Substitutions in a nanobody directed at a bacterial DUF5615 protein

A site made of a glutamine-rich helix and the edge of a strand poses a mixed chemical problem: a binder must cover nonpolar side chains while satisfying the amides and backbone groups around them. The target here is a bacterial DUF5615 domain-containing protein, and the binder is a nanobody. All structures and binding effects come from computation, not from experiment.

Target sequence: MKFKLDENFGTRTQEIFRAAGHDIQTVRSQELQGCLDRNLYEVCCKEQRCLITLDLDFADVISFPPCSASGIVVIRIPRNPGFALLEQLVLQFLQLLTQMPVEKKLWIVEVGRIRIHQSEAGK

Starting nanobody: EVQLVESGGGLVQPGGSLRLSCAASGGSISTGAVGWFRQAPGKEREFVAAIIVSNGLLAYADSVKGRFTISADNSKNTAYLQMNSLKPEDTAVYYCAKFDGPDDEDWGQGTLVTVSS

A model of the two together, with the target as the first chain:
């Protein structure tokens, strides 16, 4: 599957995606955050890539509709910053992805569960 | 090829509870994932809940948050959907599905749940 990873995903995390057989690109940015969010979303839509991010702003389905993208995945890390926890949550995401599609949906990956937001056709 | 049979649907008043069962045969629920989907008249089928039985990974649609619970009993080769605080918008045919990869899925015939006063 094709993904766009934000800058918070380092080399080890990128290799987890590649080892699972996925096509990934990363975003390099030193620009203003607000402009980056809209631009990043639009780039993901144009390139047909599922966005993988730690930024909860992308969980706003009105501002960033998942149905116009190949899906949006927001990984929620607790305030206790552990690299092992991020990798565990990435592996949990990839495990469920082997069973179910993320296309046009918002997945929120949390410790212990994945929440899935989906729009009904005609609503 | 796994055969799935749903049961436990019926008519219930708003605020009520139902427990759906999905009995599997011809394969084990302990491999891959088991999920529940629903389809209301005139609407597309939508995801409700899933479990990867081997490690307990759970997934839920936001629309059923805190109201529905998926579980599995490996000894009975059966998955369950406990539905609490039912609303009229939960009215649908509920389908059980078994996933052993992105292109390897088996579906039950569905069980009707009607929530009305």
């Amino acid at each position: 599957m094709k993904f766009k990873l934000d800058e918070n995903f380092g080399t080890r995390t990128q290799e987890i995606f590649r080892a699972a057989g996925h096509d990934i690109q990363t975003v390099r940015s030193q620009e203003l955050q607000g402009c980056l969010d809209r631009n990043l979303y639009e780039v993901c839509c144009k390139e047909q890539r599922c966005l993988i991010t730690l930024d909860l702003d992308f969980a706003d389905v009105i501002s960033f509709p998942p149905c116009s993208a190949s899906g949006i995945v927001v990984i929620r890390i607790p305030r206790n910053p552990g690299f092992a926890l991020l990798e565990q949550l990435v592996l949990q995401f990839l495990q469920l992805l082997t069973q179910m599609p993320v296309e046009k949906k918002l997945w929120i990956v949390e410790v212990g569960r994945i929440r899935i937001h989906q729009s009904e056709a005609g609503k | 090829e796994v055969q799935l049979v749903e049961s436990g649907g019926g008519l219930v008043q708003p605020g009520g509870s139902l427990r759906l069962s999905c009995a599997a045969s011809g394969g084990s629920i302990s491999t891959g994932a088991v999920g529940w989907f629903r389809q209301a008249p005139g609407k597309e089928r939508e995801f409700v809940a899933a479990i990867i039985v081997s490690n307990g990974l759970l997934a839920y649609a936001d629309s059923v948050k805190g109201r529905f619970t998926i579980s599995a009993d490996n000894s009975k080769n059966t998955a369950y959907l406990q539905m609490n605080s039912l609303k009229p918008e939960d009215t649908a045919v509920y389908y059980c599905a078994k996933f052993d990869g992105p292109d390897d899925e088996d579906w039950g015939q569905g069980t009707l749940v009607t929530v009305s006063s």

Residues are numbered sequentially along each chain, not by an antibody scheme. Initially, the binder's CDR2 region pairs its backbone with target Ile114 and Ile116, while all three CDRs touch the helix spanning target Gln92 to Gln99. Every substitution is in the binder, and each candidate is compared with the parent, the best design so far.

The first candidate changes alanine 59 to methionine in CDR2, where the alanine grazes target Leu96, Ile114 and Ile116. The substitution is predicted to weaken affinity greatly, and no reliable complex emerges. This nonpolar space between helix and strand is probably too shallow for methionine.

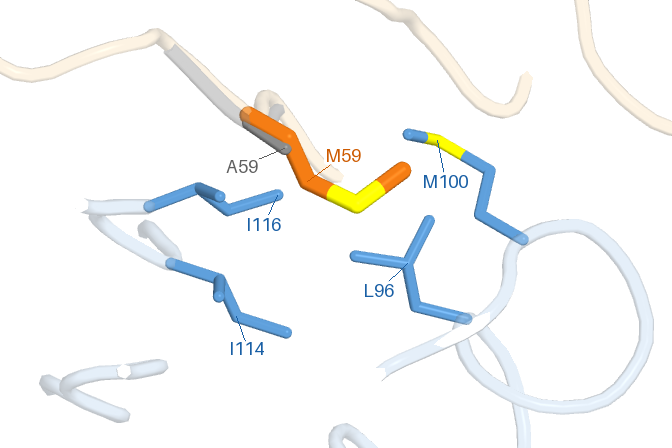
Alanine 59 to methionine on the parent's pose near target Leu96, Ile114 and Ile116, with the old side chain gray, the new one orange and target residues blue. These views use one predicted model apiece and draw its polar contacts as dashes; only those that persist from model to model count as bonds in the text.

In CDR3, phenylalanine 99 to isoleucine replaces a ring that only brushes target Gln99. The modelled interface becomes stronger, and this candidate is the new parent. Isoleucine rests against that glutamine, binder Leu58 gains a backbone hydrogen bond to target Gly112, and binder Ala59 settles against target Leu96. The smaller side chain may let the whole binder seat more closely.

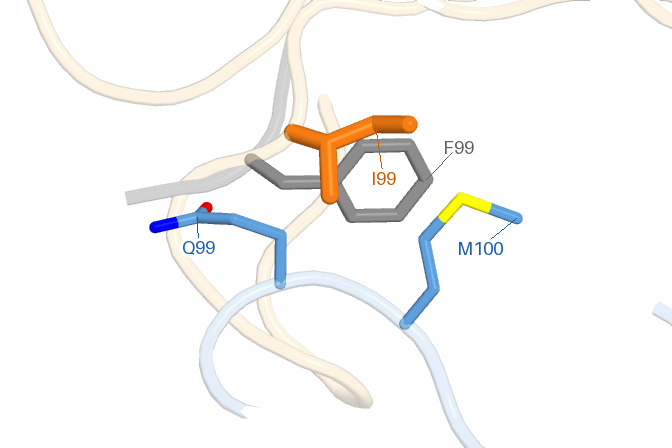
Phenylalanine 99 to isoleucine, with target Gln99 and Met100.

The next candidate combines leucine 58 to glycine, glycine 101 to tyrosine and proline 102 to glutamine. In the parent, the leucine's backbone bonds to target Gly112 and Ile114, the glycine's bonds to target Gln99, and the proline lightly touches target Thr98, Gln99 and Pro101. The combination renders the binder far less potent in the prediction, with no dependable docking. Both CDR2 and CDR3 are altered, so no single substitution can be blamed.

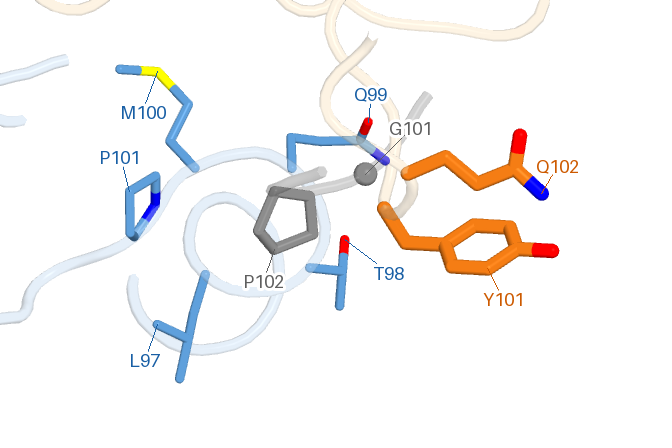
Glycine 101 to tyrosine and proline 102 to glutamine on the parent's pose, with target Leu97 through Pro101.

Leucine 58 to aspartate changes only the CDR2 residue that pairs with target Gly112 and Ile114. With it, the binder is expected to bind much less tightly, and its placement becomes uncertain. Aspartate is short, charged and a poor strand former, which may unsettle the pairing.

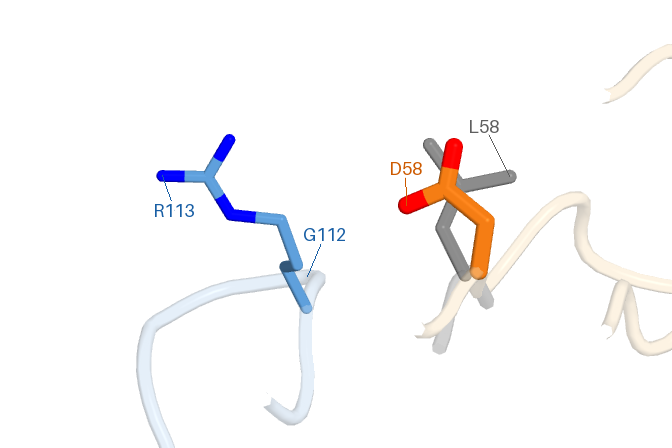
Leucine 58 to aspartate on the parent's pose, with target Gly112 and Arg113.

Leucine 58 to isoleucine puts an isomer at the same backbone-paired position. Here, predicted binding worsens. The bond to target Ile114 survives, but the one to Gly112 disappears, as does binder Leu57's contact with that glycine. Binder Ala59 shifts from target Leu96 to Ile114 and Ile116. Branching next to the backbone apparently changes how this segment lies.

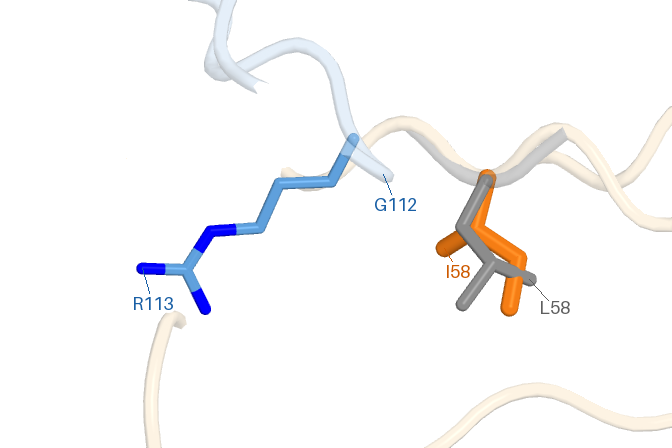
Leucine 58 to isoleucine, with target Gly112 and Arg113.

Leucine 58 to lysine places a long, positive side chain on the backbone that bonds to target Gly112 and Ile114. In its presence, computed binding appears sharply diminished, without a credible complex. Repulsion from target Arg113 could contribute, but since aspartate also fares badly, loss of leucine's nonpolar shape is the simpler inference.

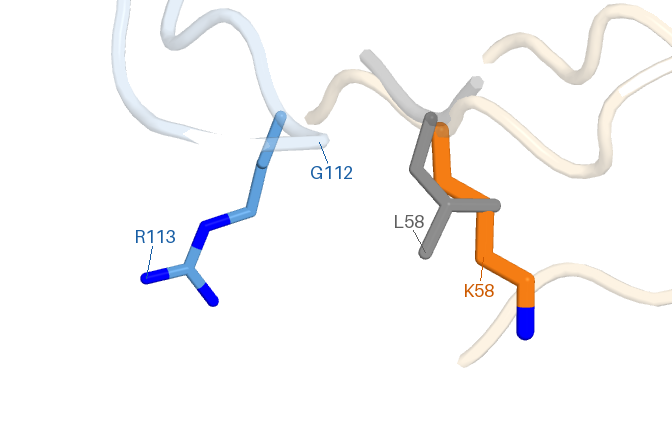
Leucine 58 to lysine on the parent's pose, with target Gly112 and Arg113.

Next door, leucine 57 to phenylalanine alters a residue lying against target Gln92, Gln95 and Gly112. The predicted affinity falls steeply, and the binder finds no settled position. A rigid ring may not fit where helix and loop meet.

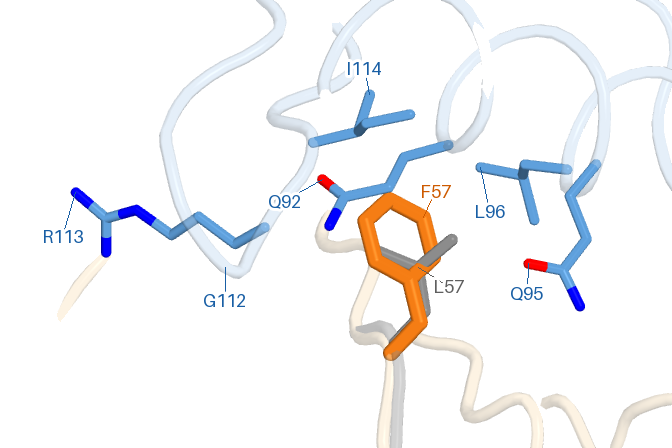
Leucine 57 to phenylalanine, with target Gln92, Gln95, Leu96 and Gly112.

Glycine 101 to threonine adds a side chain where the CDR3 backbone hydrogen-bonds to target Gln99. Under this substitution, the modelled interface becomes far weaker and cannot be placed reliably. The loop may need glycine's small size or unusual backbone angles, which would also fit the earlier result with tyrosine.

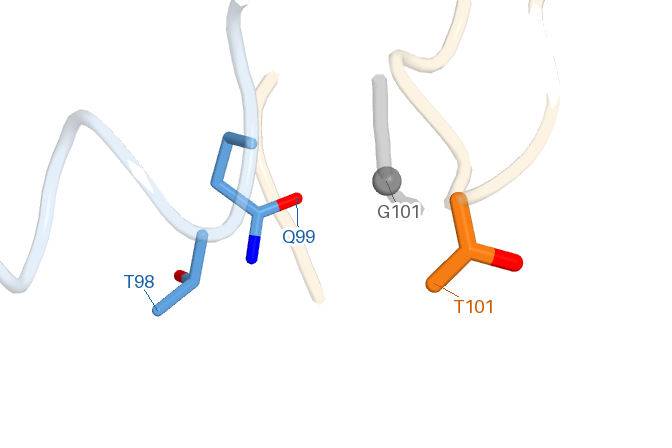
Glycine 101 to threonine on the parent's pose, with target Thr98 and Gln99.

In CDR1, alanine 33 to histidine replaces a methyl group that touches target Gln99. It renders the binder much less potent by prediction, leaving no trustworthy arrangement. The imidazole probably crowds a glutamine already surrounded by binder residues.

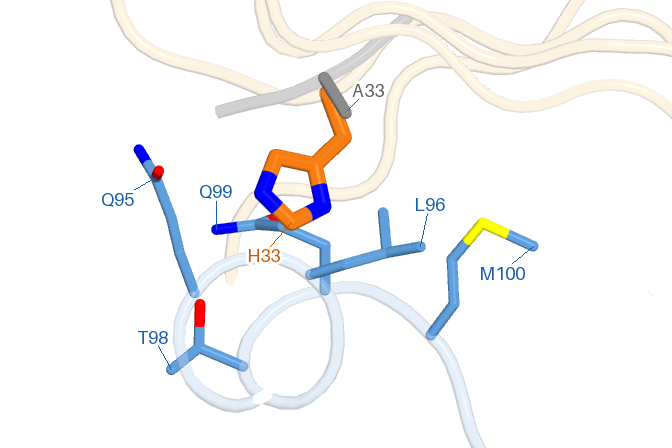
Alanine 33 to histidine on the parent's pose, with target Gln95, Leu96 and Gln99.

Another candidate joins leucine 58 to valine, glycine 101 to glutamine and proline 102 to serine. The original residues bond to target Gly112 and Ile114, bond to Gln99, and skim Thr98, Gln99 and Pro101, respectively. This binder is expected to bind far less tightly and has no well-defined pose. The result agrees with the sensitivity of binder positions 58 and 101, but does not separate the effects.

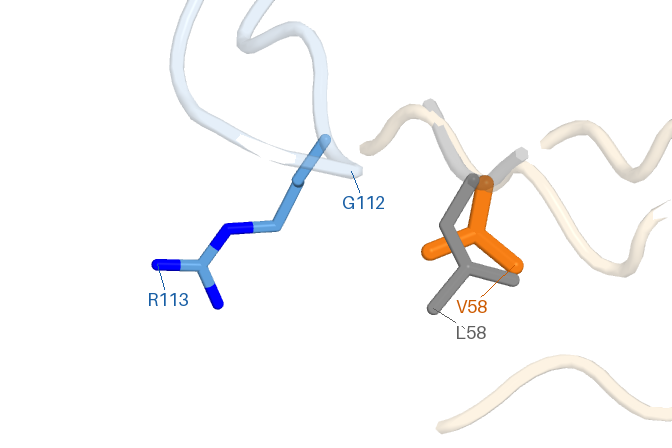
Leucine 58 to valine on the parent's pose, with target Gly112 and Arg113.

Isoleucine 99 to arginine revisits the CDR3 residue resting on target Gln99. Predicted binding holds about level, so the parent keeps isoleucine. Arginine preserves the packing and adds a hydrogen bond to the glutamine's backbone. The cost of shielding its charge from water may offset that gain.

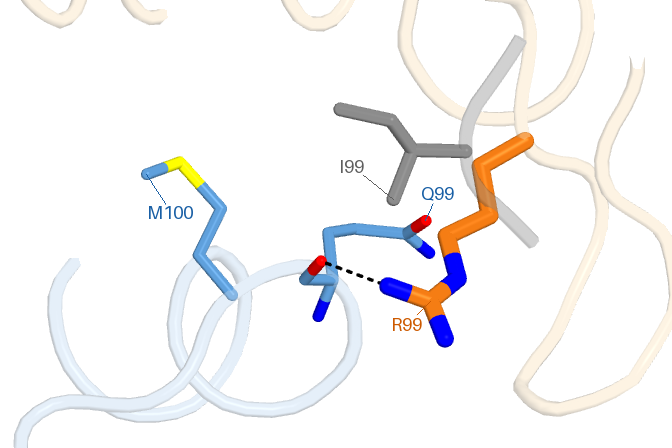
Isoleucine 99 to arginine, with target Gln99 and Met100.

Aspartate 103 to tyrosine changes a CDR3 residue that has no persistent target contact. Computed binding appears enhanced, and the candidate becomes the parent. The tyrosine lies against target Pro101, and binder Pro102 now presses on target Thr98. Aromatic rings pair well with proline, so the gain plausibly comes from extending the nonpolar interface.

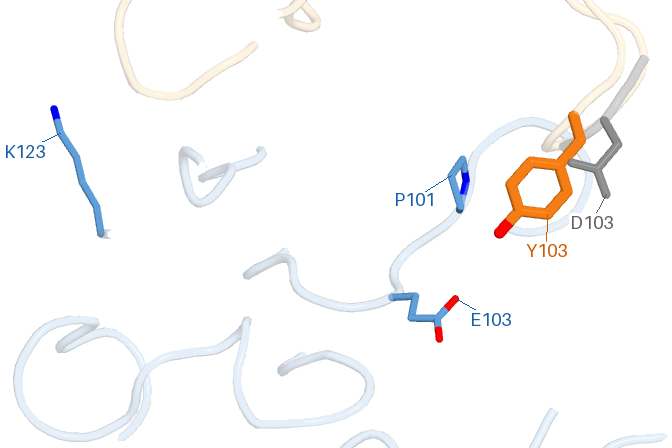
Aspartate 103 to tyrosine, with target Pro101, Glu103 and Lys123.

Proline 102 to lysine replaces a ring that now contacts target Thr98, Gln99, Met100 and Pro101. The substitution is predicted to weaken affinity severely, and no convincing complex forms. In this parent, proline may help hold CDR3 in shape against the end of the helix.

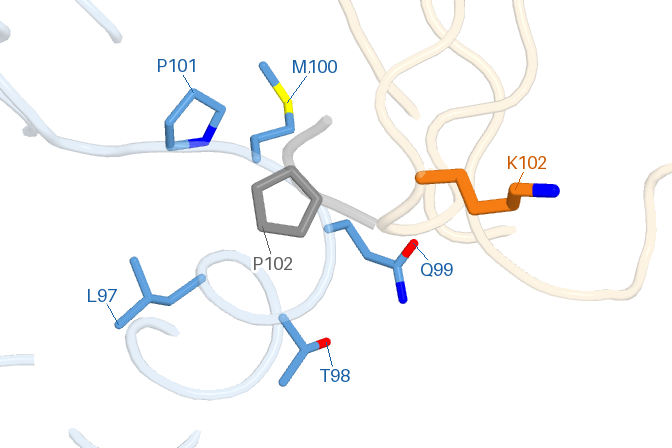
Proline 102 to lysine on the parent's pose, with target Leu97 through Pro101.

Asparagine 55 to serine shortens the CDR2 side chain that hydrogen-bonds to target Gln95. The modelled interface becomes much weaker, with the binder's position unresolved. Serine probably cannot reproduce the reach and geometry of the amide.

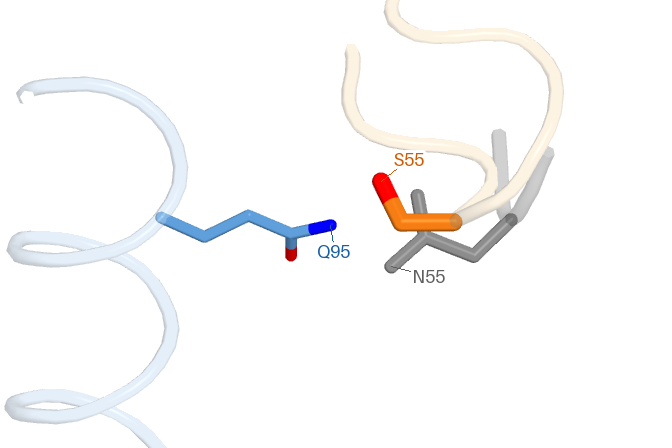
Asparagine 55 to serine on the parent's pose, with target Gln95.

Leucine 58 to serine puts a small polar group at the position paired with target Gly112 and Ile114. It renders the binder far less potent in the model, again without reliable docking. Although these hydrogen bonds belong to the backbone, leucine's side chain seems to support them.

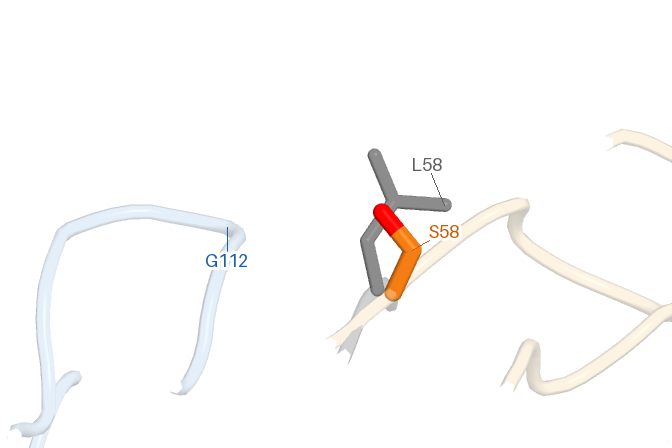
Leucine 58 to serine on the parent's pose, with target Gly112.

A further candidate combines aspartate 100 to asparagine, proline 102 to lysine and glutamate 105 to glutamine in CDR3. The aspartate grazes target Gln99, the proline contacts target Thr98 through Pro101, and the glutamate has no lasting contact. With these substitutions, the binder is expected to bind more tightly, and all three are kept. The lysine lies against target Leu97, Met100 and Pro101. Binder Leu58 gains contact with target Arg113, while binder Gly101 loses its bond to target Gln99. The new amides add no contacts, yet lysine alone was strongly unfavorable. Removing one or both negative charges may let the loop rearrange around it, though the contacts do not establish this.

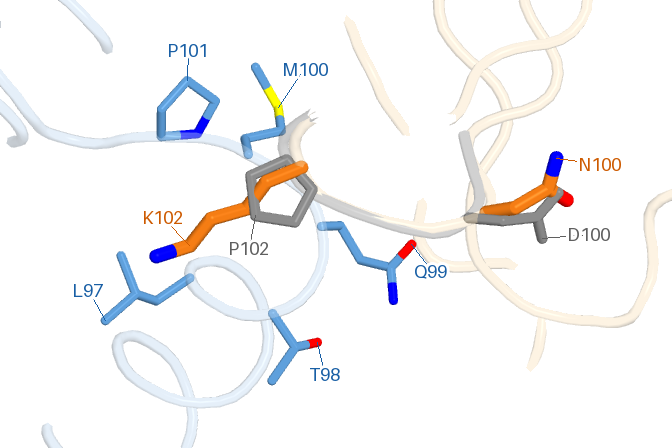
Proline 102 to lysine and aspartate 100 to asparagine, with target Leu97 through Pro101.

This last candidate is the best overall, with a confidently modelled interface and predicted binding far better than at the start. It carries Ile99, Asn100, Lys102, Tyr103 and Gln105, although the tyrosine is no longer among the main contacts.

Final nanobody: EVQLVESGGGLVQPGGSLRLSCAASGGSISTGAVGWFRQAPGKEREFVAAIIVSNGLLAYADSVKGRFTISADNSKNTAYLQMNSLKPEDTAVYYCAKINGKYDQDWGQGTLVTVSS

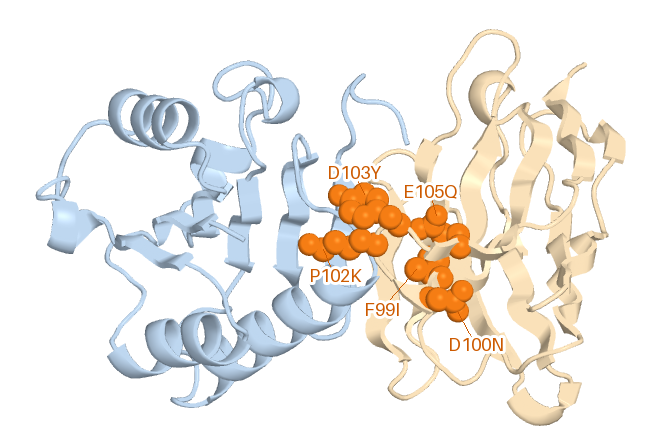
The whole final complex, with the target pale blue, the binder pale orange and side chains that differ from the start as orange spheres.

The predictions favor a binder that pairs its backbone with target Gly112, Ile114 and Ile116 through Leu58, Tyr60 and Asp62. Leucine outperforms every alternative tried at binder position 58. Two untested framework contacts also persist: binder Asp62 forms a salt bridge with target Arg115, and binder Phe47 covers target Met100 and Ile116.

Along the helix, the predictions favor the binder's Asn55 amide for target Gln95, aliphatic Ile52 and Leu57 for packing, and small Ala33, Ala59 and Gly101. Isoleucine or arginine suits binder position 99. Near target Pro101, tyrosine at binder position 103 is favorable when introduced, whereas lysine at 102 is favorable only alongside the acid-to-amide substitutions. The changes to avoid are added bulk at binder positions 33, 57, 59 and 101, a shorter side chain at 55, and charged, small or beta-branched replacements at 58.